# Design review: a nanobody against a Bacillariaceae ACB domain-containing protein

Target, an ACB domain-containing protein from Bacillariaceae: MSDLKAKFEEAAEKARVVQGVSNDDKLKLYGLFKQATQGPIGDRARPSLFSPTERAKFDAWAAFDDIDKQTAMTEYVALVATL

Starting nanobody: QVQLQESGGGLVQAGGSLRLSCAASGSTSDISNMDWDRQAPGKQRELVATIAIGGIIVYADSVKGRFTISRDNAKNTVYLQMNSLKPEDTAVYYCNALVIAPDDYDYFYWGQGTQVTVSS

Computed backbone of the complex, before any changes:
């Protein structure tokens, strides 16, 4: 448990400095990060049509609604490793 | 790091046109969206136009049909074509860029602004 959190935190630090990451992968990493740190998006309101990038981020987080925090951390670490 | 430089502002008569340019340099492949904002004296800064992720374009209601945002990917430059200008369009226009982070801490970059003055 603490080992996975340490790996997750290490992966997050690495991900901040990786260049050339596609917007699709950035959104997936963002969604996994939010799920891992805050859990499901829940009843939060989807951002306005006038904020398309914020809507994409909201949708990226919502896509992971059905996995727990530990699974999200594992998937985040795995995705960073492919970068 | 992303650097943004606006140009193309100036003084124009009502009904006239201007084209603003925003040249991006640095880590430009990381940019997720680019915006034009404006701020008139004594007013809050407001969004004018955006080219967002997926190529989605949004305009403020006050400029729809008059302003057009476009992008030249080869030059890493975003333009704002402003037609049918009105005195209320007078403002400093700012170019902004957003880089989506793989965590909670997105990066925002902005230029110094370019003045647009529309005389009646």
């Amino acid at each position: 448990m603490s080992d996975l959190k340490a790996k997750f935190e290490e992966a997050a630090e690495k991900a901040r400095v990786v260049q050339g990451v596609s917007n699709d992968d950035k959104l997936k990493l963002y969604g996994l990060f939010k799920q891992a740190t805050q859990g499901p998006i829940g009843d939060r309101a989807r951002p306005s049509l006038f904020s398309p990038t914020e809507r994409a981020k909201f949708d990226a987080w919502a896509a992971f609604d059905d996995i727990d925090k530990q699974t999200a951390m594992t998937e985040y670490v795995a995705l960073v490793a492919t970068l | 790091q992303v650097q943004l430089q606006e140009s193309g502002g100036g003084l124009v008569q009502a009904g006239g046109s201007l084209r603003l340019s925003c040249a991006a340099s640095g880590s430009t492949s990381d940019i997720s969206n680019m915006d034009w904002d404006r701020q008139a004296p004594g007013k809050q800064r407001e969004l004018v136009a955006t080219i967002a992720i997926g190529g989605i374009i949004v305009y403020a209601d006050s400029v729809k049909g008059r302003f057009t945002i476009s992008r030249d990917n080869a030059k890493n430059t975003v333009y704002l074509q402003m037609n049918s200008l009105k005195p209320e369009d007078t403002a400093v226009y700012y170019c902004n860029a957003l880089v989506i982070a793989p965590d909670d801490y997105d990066y925002f970059y902005w230029g110094q602004g370019t003045q647009v003055t529309v005389s009646s």

The site combines charged and nonpolar patches. Nanobody CDR2 residues A52, I53, I56 and V58 cover a surface formed by target N23, L27, F50, P52 and T53. In CDR1, D30 meets target G20 and K26, and S32 hydrogen-bonds to target N23. CDR3 sets L98 and I100 against target T53 and P102 against target A15, R16 and L29, while its D103, D104 and D106 form salt bridges with target R16, K34 and K57, respectively.

All structures and binding outcomes here are computed predictions, not measurements. Each step is compared with the working design, the best so far, which begins as the starting nanobody.

## Step 1: I53M and I100K

Together, I53M and I100K are predicted to diminish binding greatly, and neither is kept. Nanobody I53 rests against target N23, L27 and T53, and I100 also meets that threonine. The variant has no reliable pose. A flexible methionine may fit less snugly, or lysine may be unwelcome near the target's own lysines, but the effects cannot be separated.

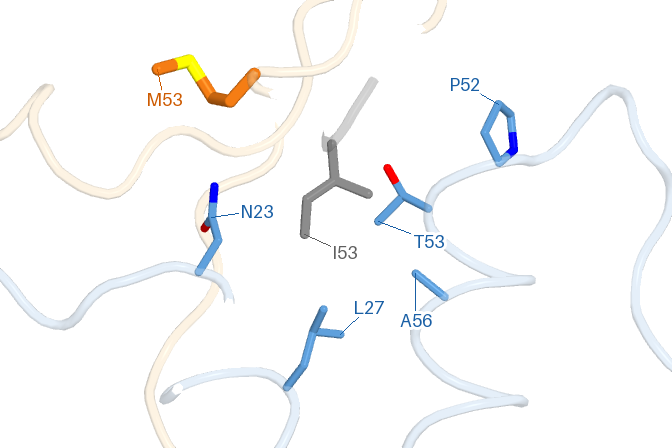
I53M laid onto the earlier pose, with the old side chain gray, the new one orange, and target N23, L27, P52, T53 and A56 blue. Here and below, any dashes link polar atoms that lie close in one sampled model; the text counts only contacts that most of the models share.

## Step 2: S32D and D104N

Predicted binding falls sharply with S32D and D104N, so the working design stands. Nanobody S32 hydrogen-bonds to target N23, while D104 lies against target F33 and pairs with K34. Neutral asparagine cannot keep that salt bridge, and aspartate lacks serine's hydroxyl donor. Either could matter, as the variant's placement is uncertain.

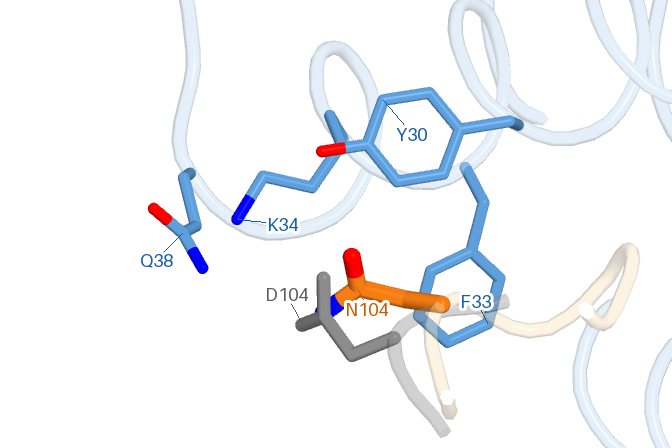
D104N beside target Y30, F33, K34 and Q38.

## Step 3: A101E

A101E alone is predicted to diminish binding severely and is dropped. Nanobody A101 only grazes target K26 and Y30. No dependable pose emerges for the glutamate, but this part of CDR3 plausibly has too little room for a longer, charged side chain.

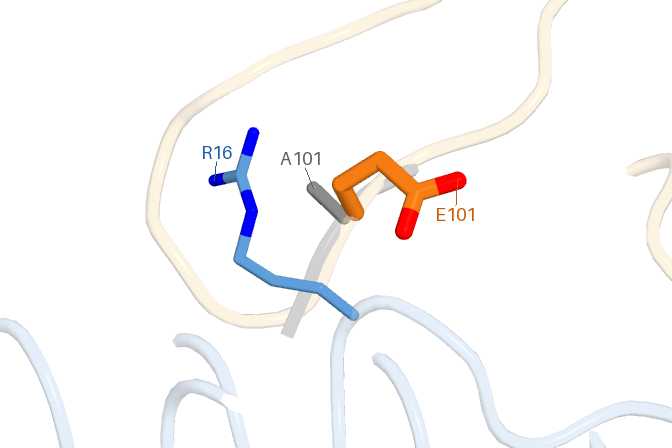
A101E with target R16.

## Step 4: L98G

L98G is predicted to diminish binding, so leucine stays. Nanobody L98 leans on target T53 from the base of CDR3. Glycine removes that nonpolar side chain and may loosen the loop, though the modelled complex is too uncertain to confirm this.

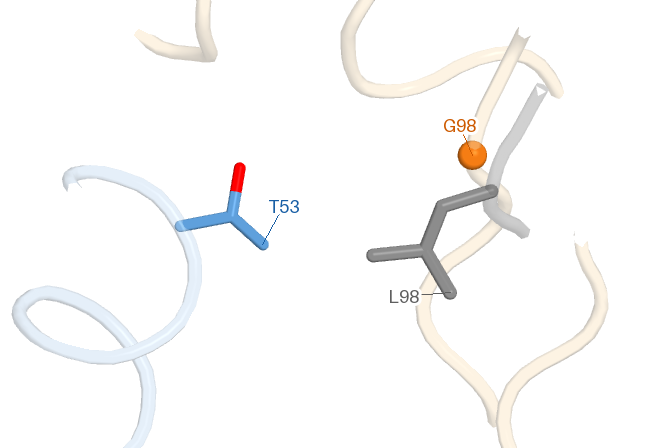
L98G with target T53.

## Step 5: A52Y and I100V

A52Y with I100V brings a large predicted loss of binding and is set aside. Nanobody A52 sits against target P52, and nanobody I100 against target T53. The new contacts are unresolved. Tyrosine might crowd the proline, while valine, one carbon smaller, might leave a gap.

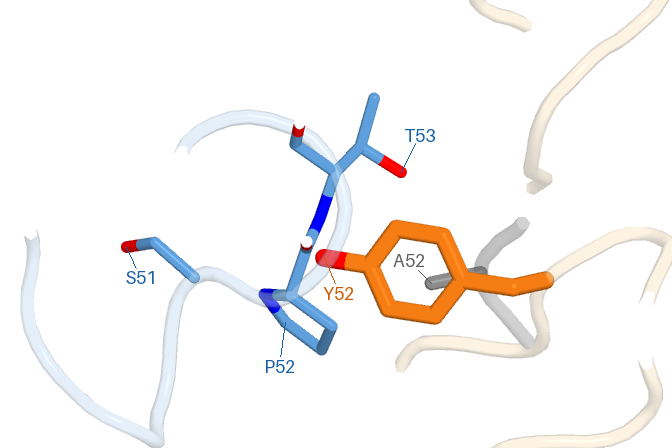
A52Y laid onto the earlier pose, beside target S51, P52 and T53.

## Step 6: S32R and N33F

The CDR1 changes S32R and N33F are predicted to diminish binding greatly and are not retained. Nanobody S32 hydrogen-bonds to target N23, and nanobody N33 just brushes target T53. Both replacements are bulkier, which suggests crowding, although the variant cannot be placed reliably.

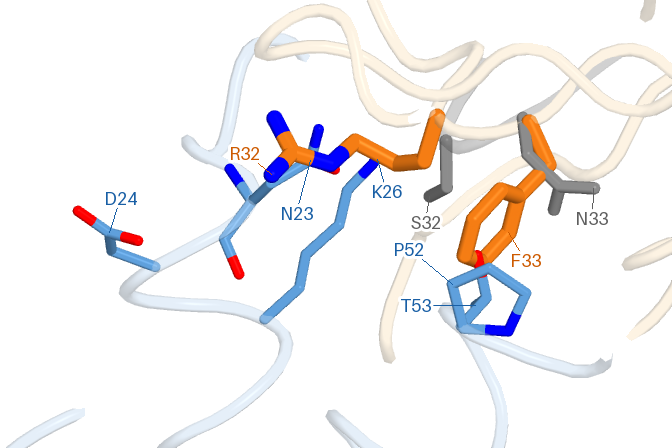
S32R and N33F laid onto the earlier pose, with target N23, D24, K26, P52 and T53.

## Step 7: I56M

With I56M, predicted binding drops steeply, and isoleucine remains. Nanobody I56 nestles against target P52, whereas the methionine variant has no trustworthy pose. Both side chains are hydrophobic, so the compact, branched shape of isoleucine probably matters against the proline ring.

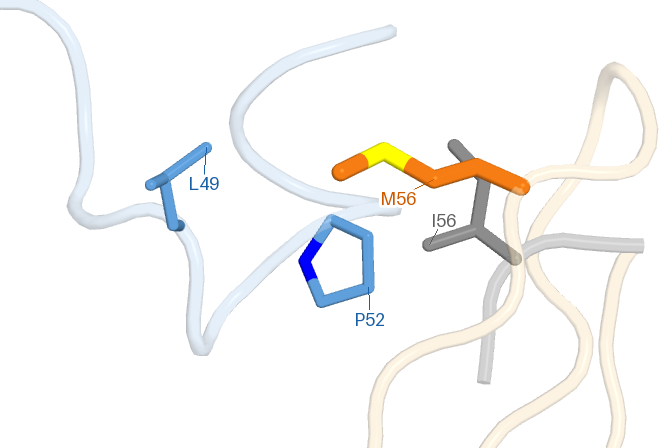
I56M beside target L49 and P52.

## Step 8: S32F and D104S

S32F and D104S are predicted to diminish binding sharply, and both are discarded. Phenylalanine cannot supply the serine's hydrogen bond to target N23, nor can serine replace the aspartate's salt bridge to target K34. The variant's pose is unclear. As in step 2, these positions change together, so neither can take the blame alone.

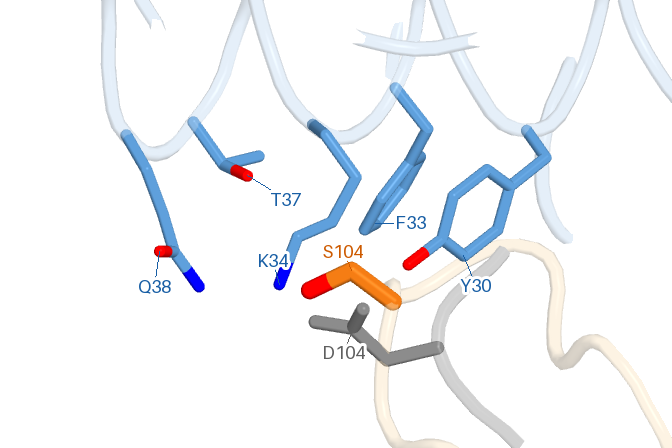
D104S with target Y30, F33, K34, T37 and Q38.

## Step 9: A101G and Y107D

A101G and Y107D are predicted to boost binding greatly, and both enter the working design. Nanobody Y107 makes only glancing contact with target R16, whereas D107 forms a salt bridge with it. Nanobody G101 stays in light contact with target K26 and Y30 and now also skims R16.

The new charge pair is a likely contributor, and glycine may help the loop settle, but neither change is tested alone. The gain comes despite lost packing of nanobody L98, D103 and D104 against target T53, R16 and K34, respectively.

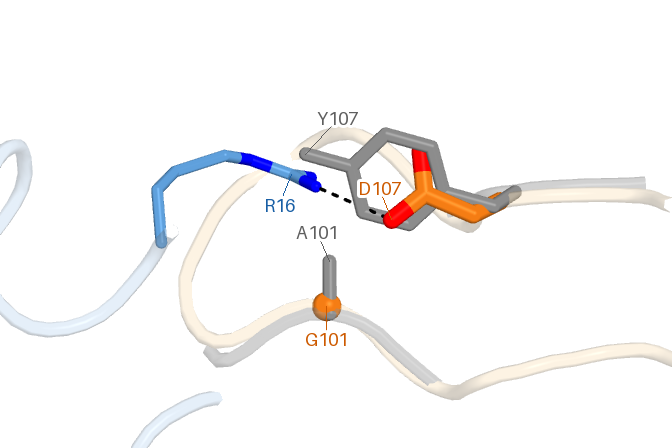
A101G and Y107D with target R16.

## Step 10: G54Y

G54Y is predicted to boost binding and is carried forward. Nanobody G54 has no lasting contact with the target. Tyrosine lays its ring against target L27 and hydrogen-bonds to target D24, so it appears to suit a spot where nonpolar surface adjoins an acid. The backbone hydrogen bond from nanobody I53 to target T53, present at the start, also reappears.

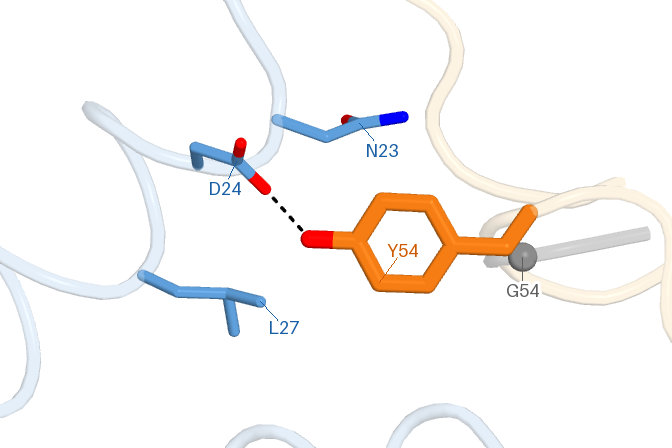
G54Y beside target N23, D24 and L27.

## Step 11: S29A and I100R

Combining S29A with I100R greatly diminishes predicted binding, leaving the working design unchanged. Nanobody S29 hardly meets target G20, but I100 now fits against target K26, L27 and T53. No convincing pose is found for the variant. Arginine beside a target lysine is the likelier problem, echoing step 1, though neither step isolates the added charge.

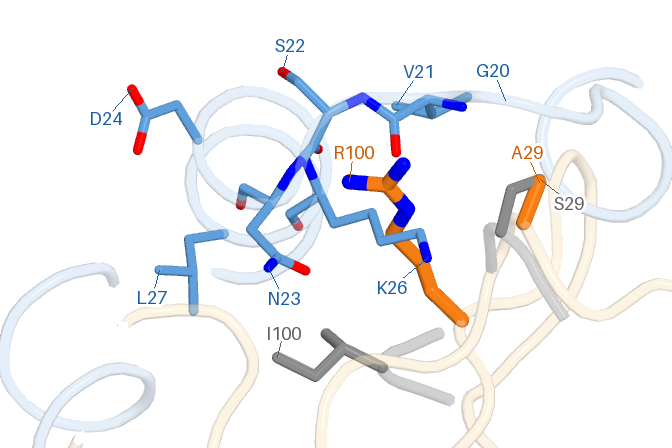
I100R and S29A laid onto the earlier pose, with target residues including G20, N23, K26 and L27.

## Step 12: D30H and S32N

D30H and S32N are predicted to diminish binding and are not adopted. Nanobody H30 keeps the aspartate's hydrogen bonds to target G20 and K26, presses against G20 and adds a bond to the backbone of target V21. Nanobody N32 bonds to target K26 as well as N23. Meanwhile, nanobody I100 trades contact with target L27 for K57.

These contacts do not readily explain the loss. Removing a negative charge near target K26 may cost more than the added hydrogen bonds return.

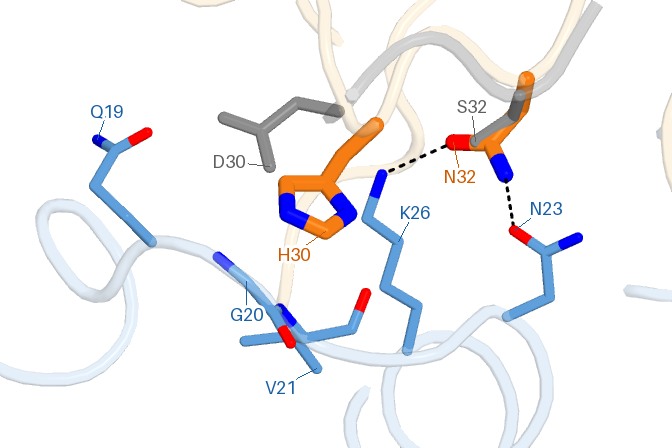
D30H and S32N with target Q19, G20, V21, N23 and K26.

## Step 13: S29R

S29R leaves predicted binding about the same and is not taken up. The nanobody's serine grazes target G20, and arginine only skims target G20 and K26. This position seems peripheral enough to accept a long side chain without benefiting from it.

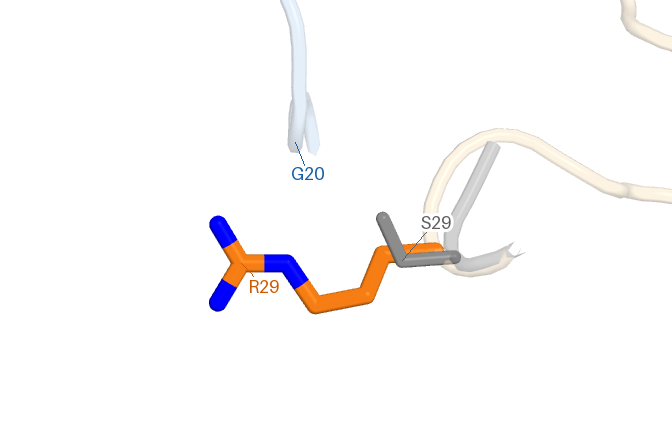
S29R with target G20.

## Step 14: M34E and F108E

M34E and F108E together are predicted to boost binding, and both join the working design. Neither position contacts the target steadily, before or after, although nanobody N33 now settles against target T53. Direct contacts at the changed positions do not explain the gain. A shift in the loops or longer-range attraction to the site's basic residues is possible.

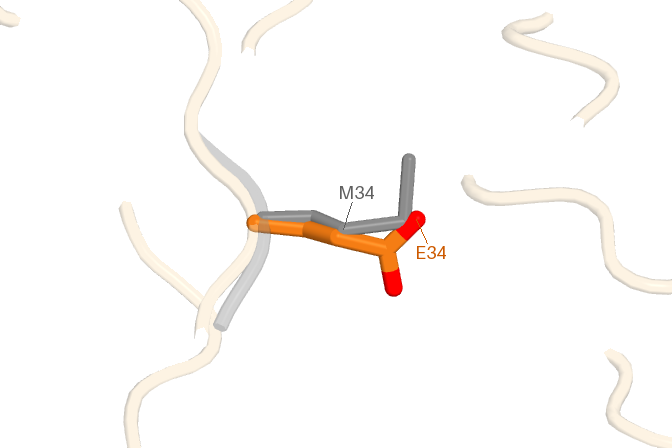
M34E, with no target residue close enough to be drawn.

## Step 15: S27K and Y54T

Predicted binding declines with S27K and Y54T, so neither is kept. Nanobody position 27 only brushes target Q19 as either serine or lysine. Nanobody Y54 covers target N23 and L27 and bonds to D24, while T54 merely grazes target A56.

Elsewhere, nanobody S32 switches its hydrogen bond from target N23 to K26, and nanobody I100 loses its packing against that lysine. Nanobody T50 and A52 gain contact with target P52 and T53, respectively. Losing the tyrosine is the likelier cause, consistent with step 10.

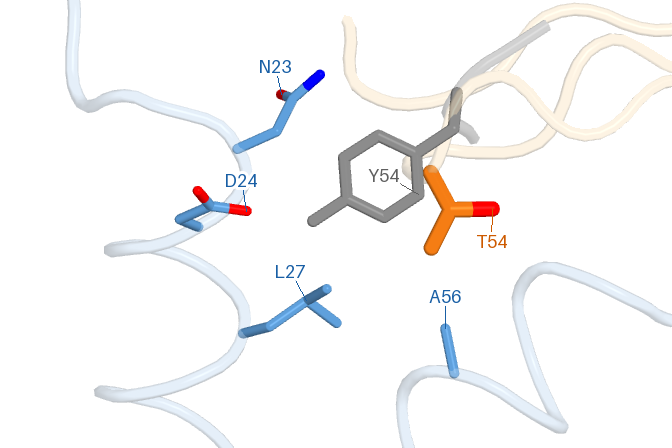
Y54T beside target N23, D24, L27 and A56.

## Step 16: D106M

D106M is predicted to diminish binding severely, so aspartate stays. Nanobody D106 forms a salt bridge with target K57 while lying close to the like charge of target E54. Methionine would remove both interactions, and its variant has no reliable pose. The attraction probably outweighs the repulsion.

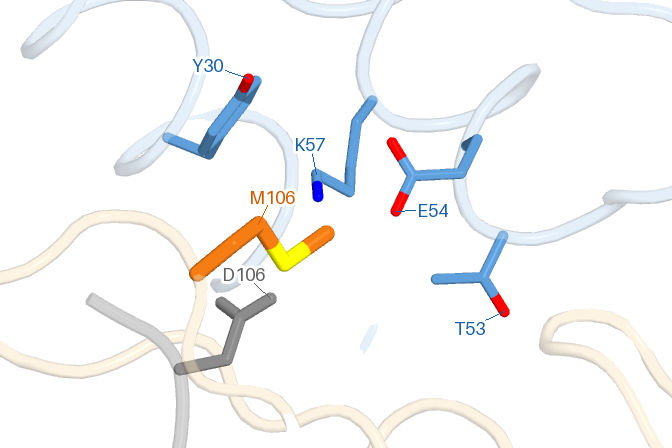
D106M with target Y30, T53, E54 and K57.

## The resulting design

The best design comes from step 14 and carries M34E, G54Y, A101G, Y107D and F108E. It is predicted to bind far better than the starting nanobody, and its interface is modelled with confidence.

Final nanobody: QVQLQESGGGLVQAGGSLRLSCAASGSTSDISNEDWDRQAPGKQRELVATIAIYGIIVYADSVKGRFTISRDNAKNTVYLQMNSLKPEDTAVYYCNALVIGPDDYDDEYWGQGTQVTVSS

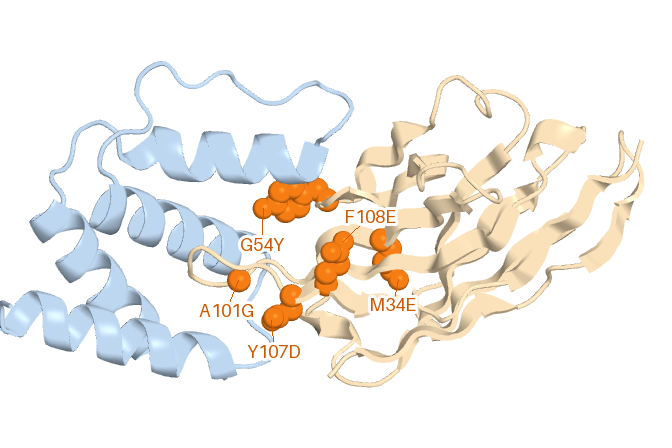
The final complex, with the target pale blue, the nanobody pale orange and the side chains that differ from the start as orange spheres.

## What this target wants from a binder

The predictions favor an acidic CDR3, with D103 and D107 paired to target R16, D104 to target K34 and D106 to target K57. They also favor a small residue at nanobody position 101. Beside it, P102 fits against target A15, R16 and L29 and bonds through its backbone to target Y76, though no change tests its role.

On the less charged surface, the favored design uses compact hydrophobic side chains: nanobody A52, I56 and V58 around target P52, and nanobody I53 and I100 against target L27 and T53. Leucine is preferred to glycine at nanobody position 98, and tyrosine at 54 serves both target L27 and D24. CDR1 contributes short polar residues, with D30, S32 and N33 meeting target K26, N23 and T53, respectively.

The clearest changes to avoid are A101E, L98G, I56M and D106M, each predicted to diminish binding on its own. Paired changes argue less firmly against placing a positive charge at nanobody position 100 or replacing its D30, S32, Y54 or D104. Negative charge does not help everywhere, and the predictions support it most clearly where it can reach a basic target residue without crowding the interface.